How does a binder hold on to a surface that is part greasy and part polar? The target here is an Lrp/AsnC ligand binding domain-containing protein from Shimia. Its site combines a helical stretch, where V53, I57, L61 and L62 surround the polar N58, with a strand that carries the charged E68 and R69 and offers backbone groups for hydrogen bonding.

The target sequence: MSTCVFIQIRCRPGTTYRVAEEIALKEIHSELFSTSGEYDLLMKLYIPKDADVGKYINEKLLDIDGIERTLTTLTFKAF

The starting binder, a 126-residue nanobody: QVQLVESGGGLVQAGGSLRLSCAASGRTSSLNYMGWFRQAQGKEREFVATIEWSGGDTYYTNSVKGRFTISRDDATNTVYLQMNSLKPEDTAIYYCAADAGSPYDVGIHEGNYDYWGQGTQVTVSS

Computed backbone of the complex, before any changes:
């Protein structure tokens, strides 16, 4: 079982493609999009149900240079 | 609003130790993470260590693991950074920072922090 989460990622200027490439190489995401607005990337991923969400995400993102800020949105039910 | 006051910086010989303190005041009940960033002359500010306010989980940048320990005192809303085995490359202005945003975003990214102290200088001589 897993929890679906969305993470909006704001990248430092000039780093967005490098950040996206690293996410893809690490196979972190189920889906990854470039976006307009305050954030540069939107990532969808699945987290093991009994895992600590913050700790899981930190372990995946800690070594990726270029991330300025994240905003994580949990989901509870699909309709 | 939250105010952060750092103390404990100074000059120390390589191999020595310092303890930084950061006291938080104001509307502290909504804080998620408190931690430390540092900026060496001519470099970008970098993450050092952070502690989850309620749960106490800690996170460190790789270059300080095993040497630095972050801790907190619930009674005083104070976070400490114990810095041991200091090296000249640890020389920097150390900033305390606090995050009152989403609890699911671990405070390892500078942009997730809402409140900042004015910084305290740590100088490690060879």
């Amino acid at each position: 079982m897993s929890t679906c989460v969305f993470i909006q990622i704001r990248c430092r200027p000039g780093t967005t493609y490098r950040v996206a490439e690293e996410i893809a190489l690490k196979e972190i995401h189920s889906e990854l999009f470039s976006t307009s607005g305050e954030y540069d990337l939107l990532m969808k991923l699945y987290i093991p149900k009994d895992a600590d969400v913050g700790k899981y995400i930190n372990e995946k993102l800690l070594d990726i240079d270029g991330i300025e800020r994240t905003l994580t949105t949990l989901t509870f039910k699909a309709f | 609003q939250v105010q952060l006051v750092e103390s404990g910086g100074g000059l120390v010989q390589a191999g020595g130790s310092l303890r930084l303190s950061c006291a938080a005041s104001g509307r502290t009940s909504s804080l998620n993470y408190m931690g430390w960033f540092r900026q060496a002359q001519g470099k970008e500010r970098e993450f050092v260590a952070t502690i989850e306010w309620s749960g106490g989980d800690t996170y460190y940048t790789n270059s300080v693991k095993g040497r630095f320990t972050i801790s907190r005192d619930d009674a005083t809303n104070t976070v400490y950074l114990q810095m041991n085995s200091l090296k000249p490359e640890d020389t920097a202005i150390y900033y305390c920072a606090a995050d009152a945003g989403s609890p699911y975003d671990v405070g390892i990214h500078e942009g997730n922090y809402d409140y900042w102290g004015q910084g305290t200088q740590v100088t490690v001589s060879s």

Numbering runs sequentially along each chain, without an antibody numbering scheme. Every structure and binding outcome here is computed, not measured. The nanobody meets the site mostly through its CDR3 loop. Each variant is built on the current lead, initially the starting design, and compared with it. All substitutions are in the binder.

Is binding gained or reduced with V106→I?

Prediction: Neither; it is about unchanged. In CDR3, V106 rests against the target's G54 and N58. Isoleucine, one carbon larger, keeps N58 and touches I57 in place of G54. This looks like an even exchange along the helix, and the starting design stays the lead.

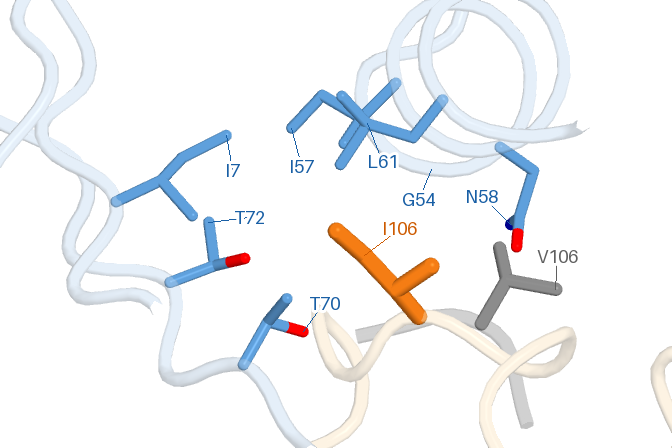
V106→I near target G54, I57 and N58, with the old side chain gray, the new one orange and target residues blue. These views use one predicted model apiece and draw its polar contacts as dashes; the description keeps to bonds found in a majority of the models.

What is the net effect on binding of Y104→M?

Prediction: No net effect to speak of. The CDR3 tyrosine lies against the target's V53, T72 and L74, and methionine reaches the same residues. This largely nonpolar patch seems to need neither the aromatic ring nor its hydroxyl. The lead keeps Y104.

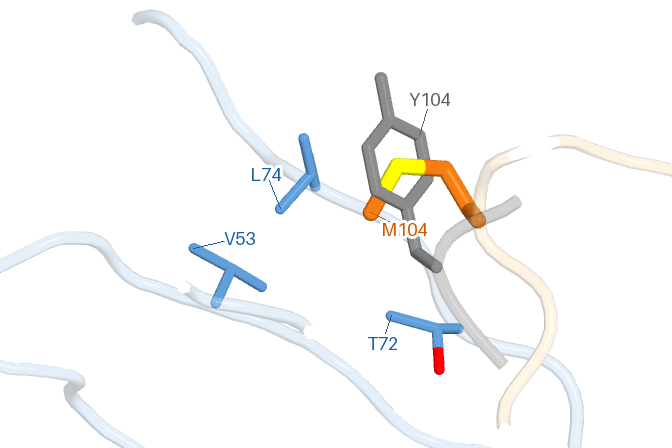
Y104→M beside target V53, T72 and L74.

Is G111→S/Y113→R an upgrade over the current lead?

Prediction: No, it is a large downgrade. The backbone of G111 in CDR3 hydrogen-bonds to the backbone of target E68 and also to R69, while nearby Y113 has no consistent target contact. With both changed, the model finds no reliable way to place the binder. Either substitution could be responsible, and neither is kept.

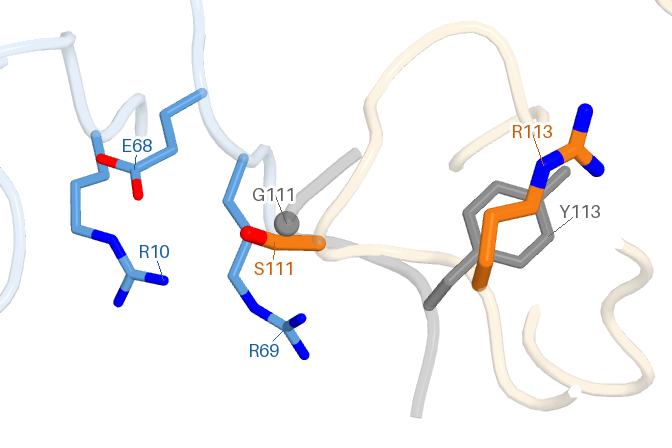
G111→S/Y113→R with target R10, E68 and R69.

What happens to binding when the binder carries G111→F?

Prediction: It probably stays level. Phenylalanine preserves glycine's backbone hydrogen bonds and adds packing against target E68 and R69. Elsewhere, binder Y33 and G107 gain hydrogen bonds to target N58, and V106 reaches I57. Against that, binder Y104 loses target T72, and D105 loses its packing on L71 and its hydrogen bond to T70. The gains and losses may cancel, and the lead retains glycine.

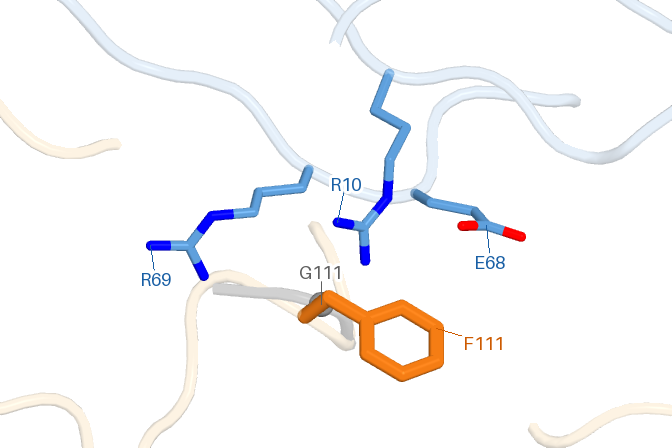
G111→F beside target R10, E68 and R69.

Does Y59→L/E110→I gain binding or reduce it?

Prediction: Neither; binding is much the same. Leucine at position 59 in CDR2 leans on target N58 just as tyrosine does. In CDR3, E110 only grazes target E68, and isoleucine does no more. Binder V106 slips away from target G54, but otherwise little moves. The pair is not carried forward.

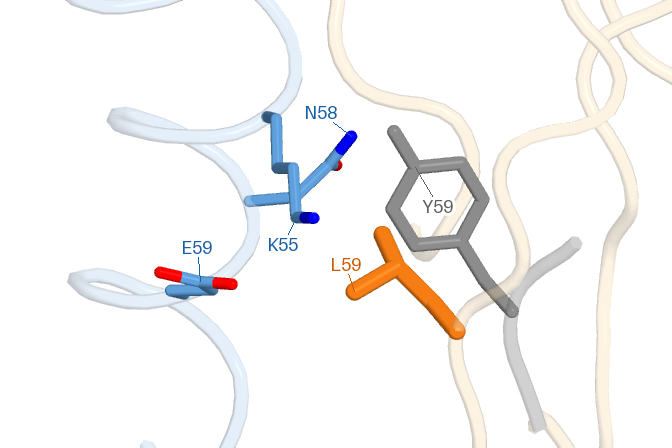
The Y59→L substitution with target K55, N58 and E59.

What is the net effect of altering the current lead with E110→R?

Prediction: A net gain in binding. Where glutamate merely brushes the like-charged target E68, arginine packs against it and forms a salt bridge. It also comes near the target's positive R12, a cost that the new pairing apparently outweighs. Isoleucine brings no gain in the preceding pair, which suggests that supplying a positive partner matters more than removing the negative charge. This variant becomes the lead.

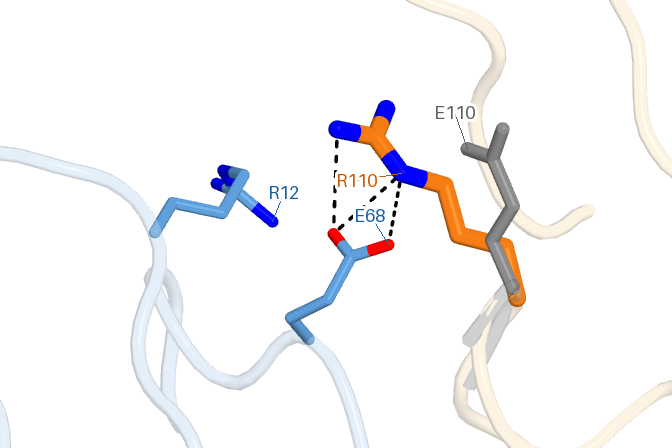
E110→R with target R12 and E68.

Is I108→K an upgrade for binding?

Prediction: No, it is a severe downgrade. I108 in CDR3 nestles against N58, L61 and L62 on the target's helix. The lysine variant has no dependable modelled pose, so its contacts cannot be read. A likely reason is that a charged group gives up water beside two leucines and gets little in return. Isoleucine stays.

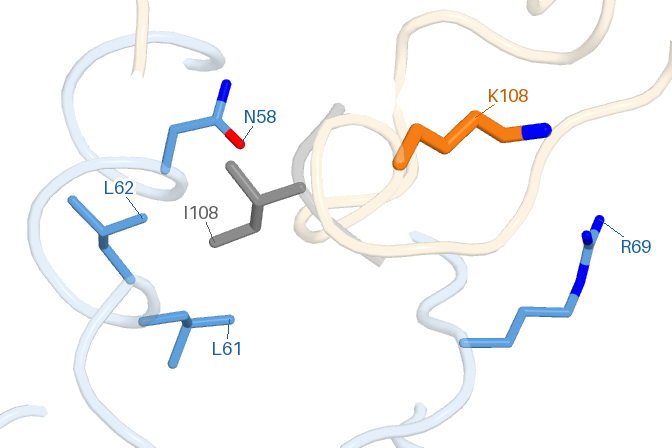
I108→K laid onto the earlier design's pose, with target N58, L61, L62 and R69.

What happens to binding with G111→A?

Prediction: It probably deteriorates, and by a lot. Glycine's backbone bonds to target E68 and R69 give way to a complex that cannot be modelled with confidence. Simple crowding is a poor explanation, since the much larger phenylalanine is tolerated, albeit in the design without R110. The contacts do not resolve the difference, and G111 remains.

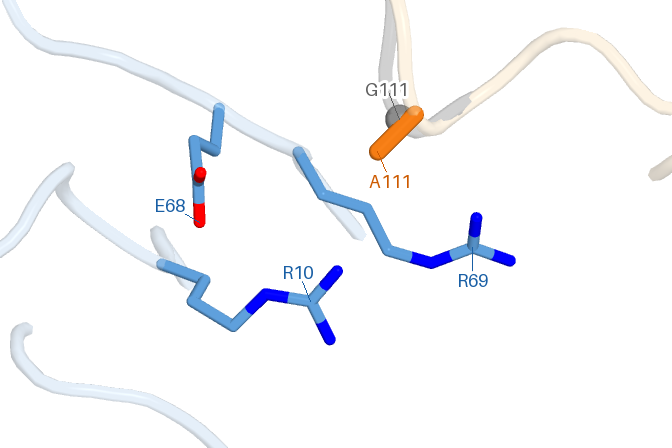
G111→A beside target R10, E68 and R69.

Is binding gained or reduced with N112→I?

Prediction: Reduced. N112 in CDR3 lies against target R69 and hydrogen-bonds to the backbone of T70. Isoleucine keeps the packing but has no polar group for that bond. Binder Y104 also loses target V53, while D105 loses L71 and its bond to the T72 backbone. Asparagine may help seat the whole loop along the strand, and it is retained.

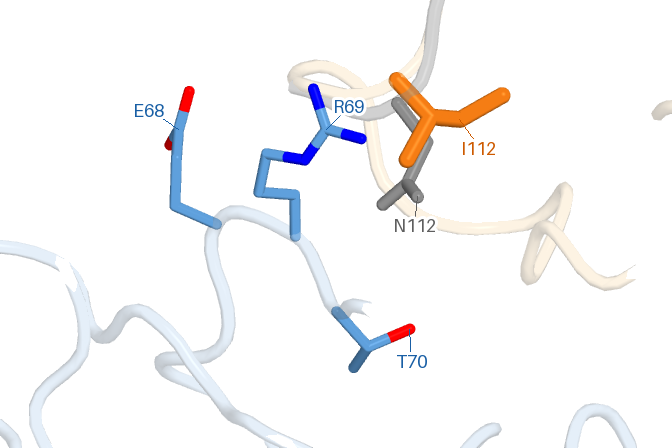
N112→I with target E68, R69 and T70.

What is the net effect on binding of V106→Y/H109→D?

Prediction: A large net loss. In the current lead's CDR3, V106 touches target I57 and N58, and H109 rests on L61 and I67. The variant settles into no convincing pose. Tyrosine may be too bulky against the helix, or aspartate too charged for its nonpolar neighbors, but the two effects cannot be separated. Both substitutions are dropped.

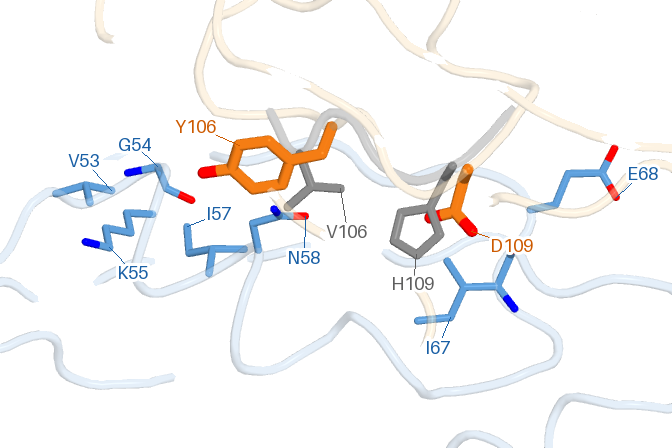
V106→Y/H109→D with target residues including G54, I57, N58 and I67.

Is D105→H/I108→R an upgrade over the current lead?

Prediction: No, it is a steep downgrade. D105 in CDR3 packs against target L71 and hydrogen-bonds to T72, backbone included, while I108 covers N58, L61 and L62. No trustworthy arrangement emerges once both are replaced. Arginine echoes the positive charge of lysine at 108, though losing the aspartate could also contribute. The lead is unchanged.

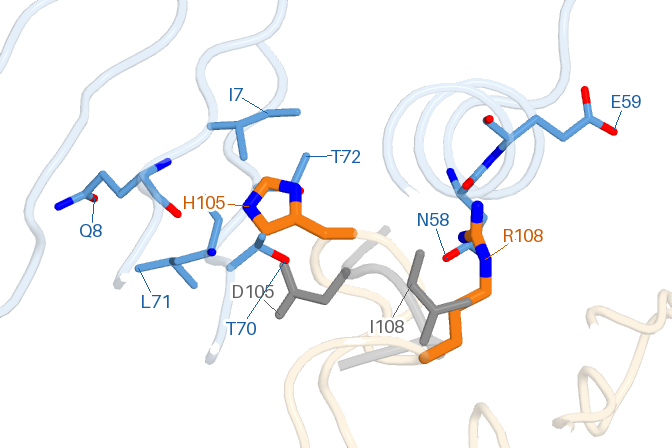
D105→H/I108→R laid onto the earlier design's pose, with target residues including N58, T70, L71 and T72.

What happens to binding when the binder carries Y33→L?

Prediction: It probably deteriorates sharply. Y33 in CDR1 hydrogen-bonds to target N58, whereas leucine makes no lasting target contact. Binder Y104 comes off target V53, and D105 loses L71 and the T72 backbone bond. New contacts from binder Y59 to target K55 and from N112 to T70 do not appear to compensate. Tyrosine stays.

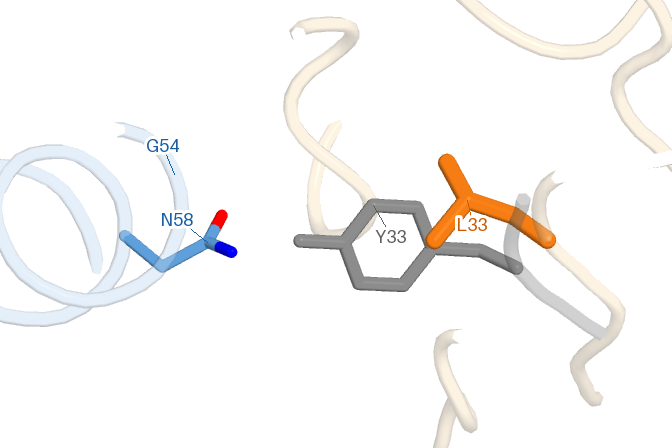
Y33→L near target G54 and N58.

Is binding gained or reduced with Y33→F?

Prediction: Neither; it is essentially unchanged. Phenylalanine also gives up the hydrogen bond to target N58 and has no regular target contact, yet the rest of the interface holds. Set beside leucine, this suggests that the aromatic ring matters more than the hydroxyl, perhaps as a support for CDR3. The lead keeps Y33.

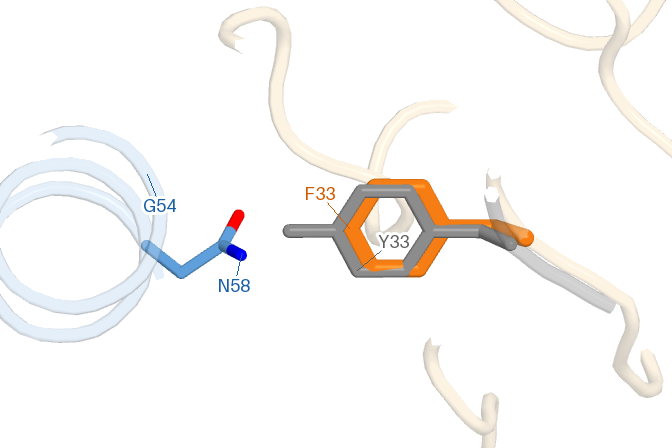
Y33→F near target G54 and N58.

What is the net effect of altering the current lead with Y104→I/V106→S?

Prediction: A large net gain in binding. Isoleucine keeps tyrosine's packing on target V53, T72 and L74 and adds a hydrogen bond from its own backbone to T72. Position 106 switches from the target's helix to its strand: valine touches I57 and N58, but serine lies against T70 and bonds to it through the binder's backbone. Binder Y59 also picks up target K55. The smaller side chains may let CDR3 sit closer to the strand, although neither is tested alone. The pair joins the lead.

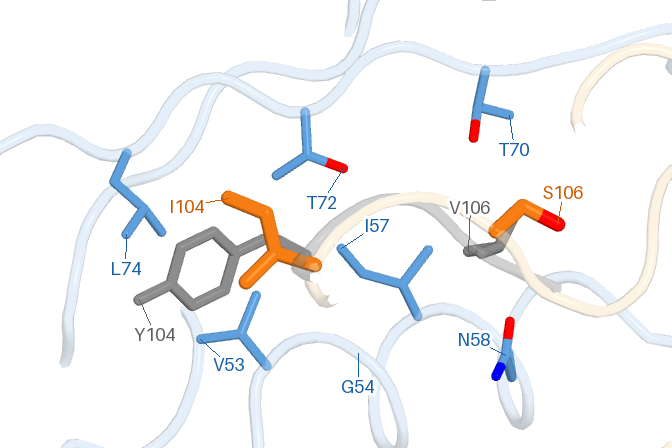
Y104→I/V106→S with target V53, I57, N58, T70, T72 and L74.

Is D99→H an upgrade for binding?

Prediction: Yes, it is an upgrade. Neither aspartate nor histidine at this CDR3 position makes steady contact with the target, and the only interface change is a lost hydrogen bond from binder D105 to target T72. The contacts therefore do not explain the gain, though an effect on loop shape or charge is possible. H99 is carried forward.

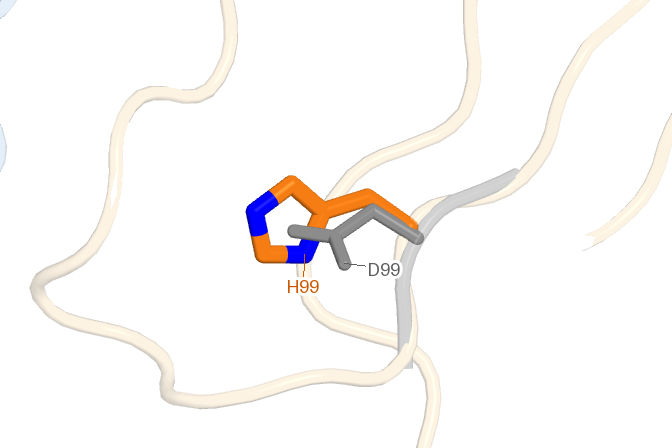
D99→H, with no target residue close enough to be drawn.

What happens to binding with N112→Q?

Prediction: It probably deteriorates. Like asparagine, glutamine packs against target R69 and hydrogen-bonds to the T70 backbone, so the contacts show no cause. With isoleucine also faring worse, the position may need both an amide and asparagine's shorter reach. N112 stays.

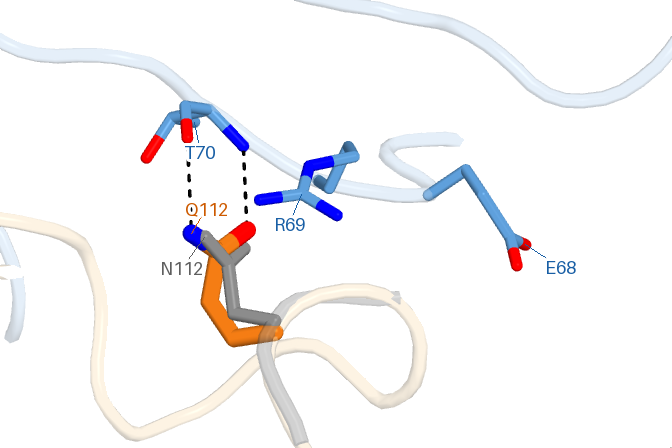
N112→Q with target E68, R69 and T70.

The best design overall carries D99→H/Y104→I/V106→S/E110→R. It is predicted to bind far better than the starting nanobody, with a confidently modelled interface.

Its sequence: QVQLVESGGGLVQAGGSLRLSCAASGRTSSLNYMGWFRQAQGKEREFVATIEWSGGDTYYTNSVKGRFTISRDDATNTVYLQMNSLKPEDTAIYYCAAHAGSPIDSGIHRGNYDYWGQGTQVTVSS

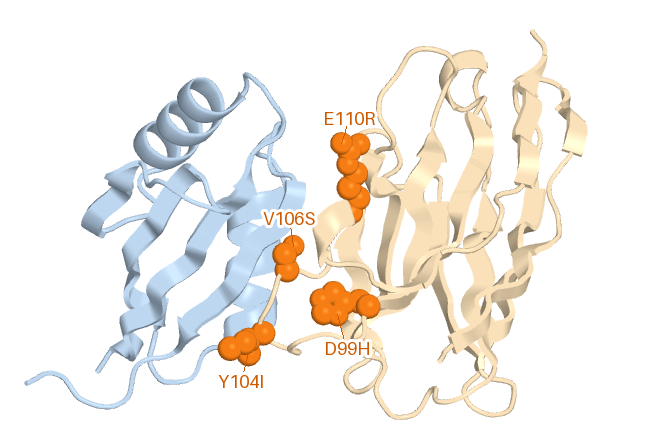
The whole final complex, with the target pale blue, the binder pale orange and side chains that differ from the start as orange spheres.

For this target, the predictions favor a CDR3 that hydrogen-bonds along the strand while covering the nonpolar face of the helix. On the strand, binder I104 and D105 bond to target T72, S106 and N112 to T70, and G111 to E68 and R69, in each case with a backbone group involved. Position 104 suits a hydrophobic side chain for target V53 and L74, and does best as isoleucine paired with a small serine at 106. Position 110 favors a positive arginine opposite target E68, and 112 prefers asparagine to either alternative tried.

Toward the helix, the predictions favor keeping binder I108 against target L61 and L62, H109 against L61 and I67, and an aromatic ring at binder position 33. Histidine at 99 helps without touching the target. The changes to avoid are a positive charge at 108, leucine at 33 and alanine at 111, where glycine is the safest choice. G111→S/Y113→R, V106→Y/H109→D and D105→H/I108→R are also disfavored, though only as pairs.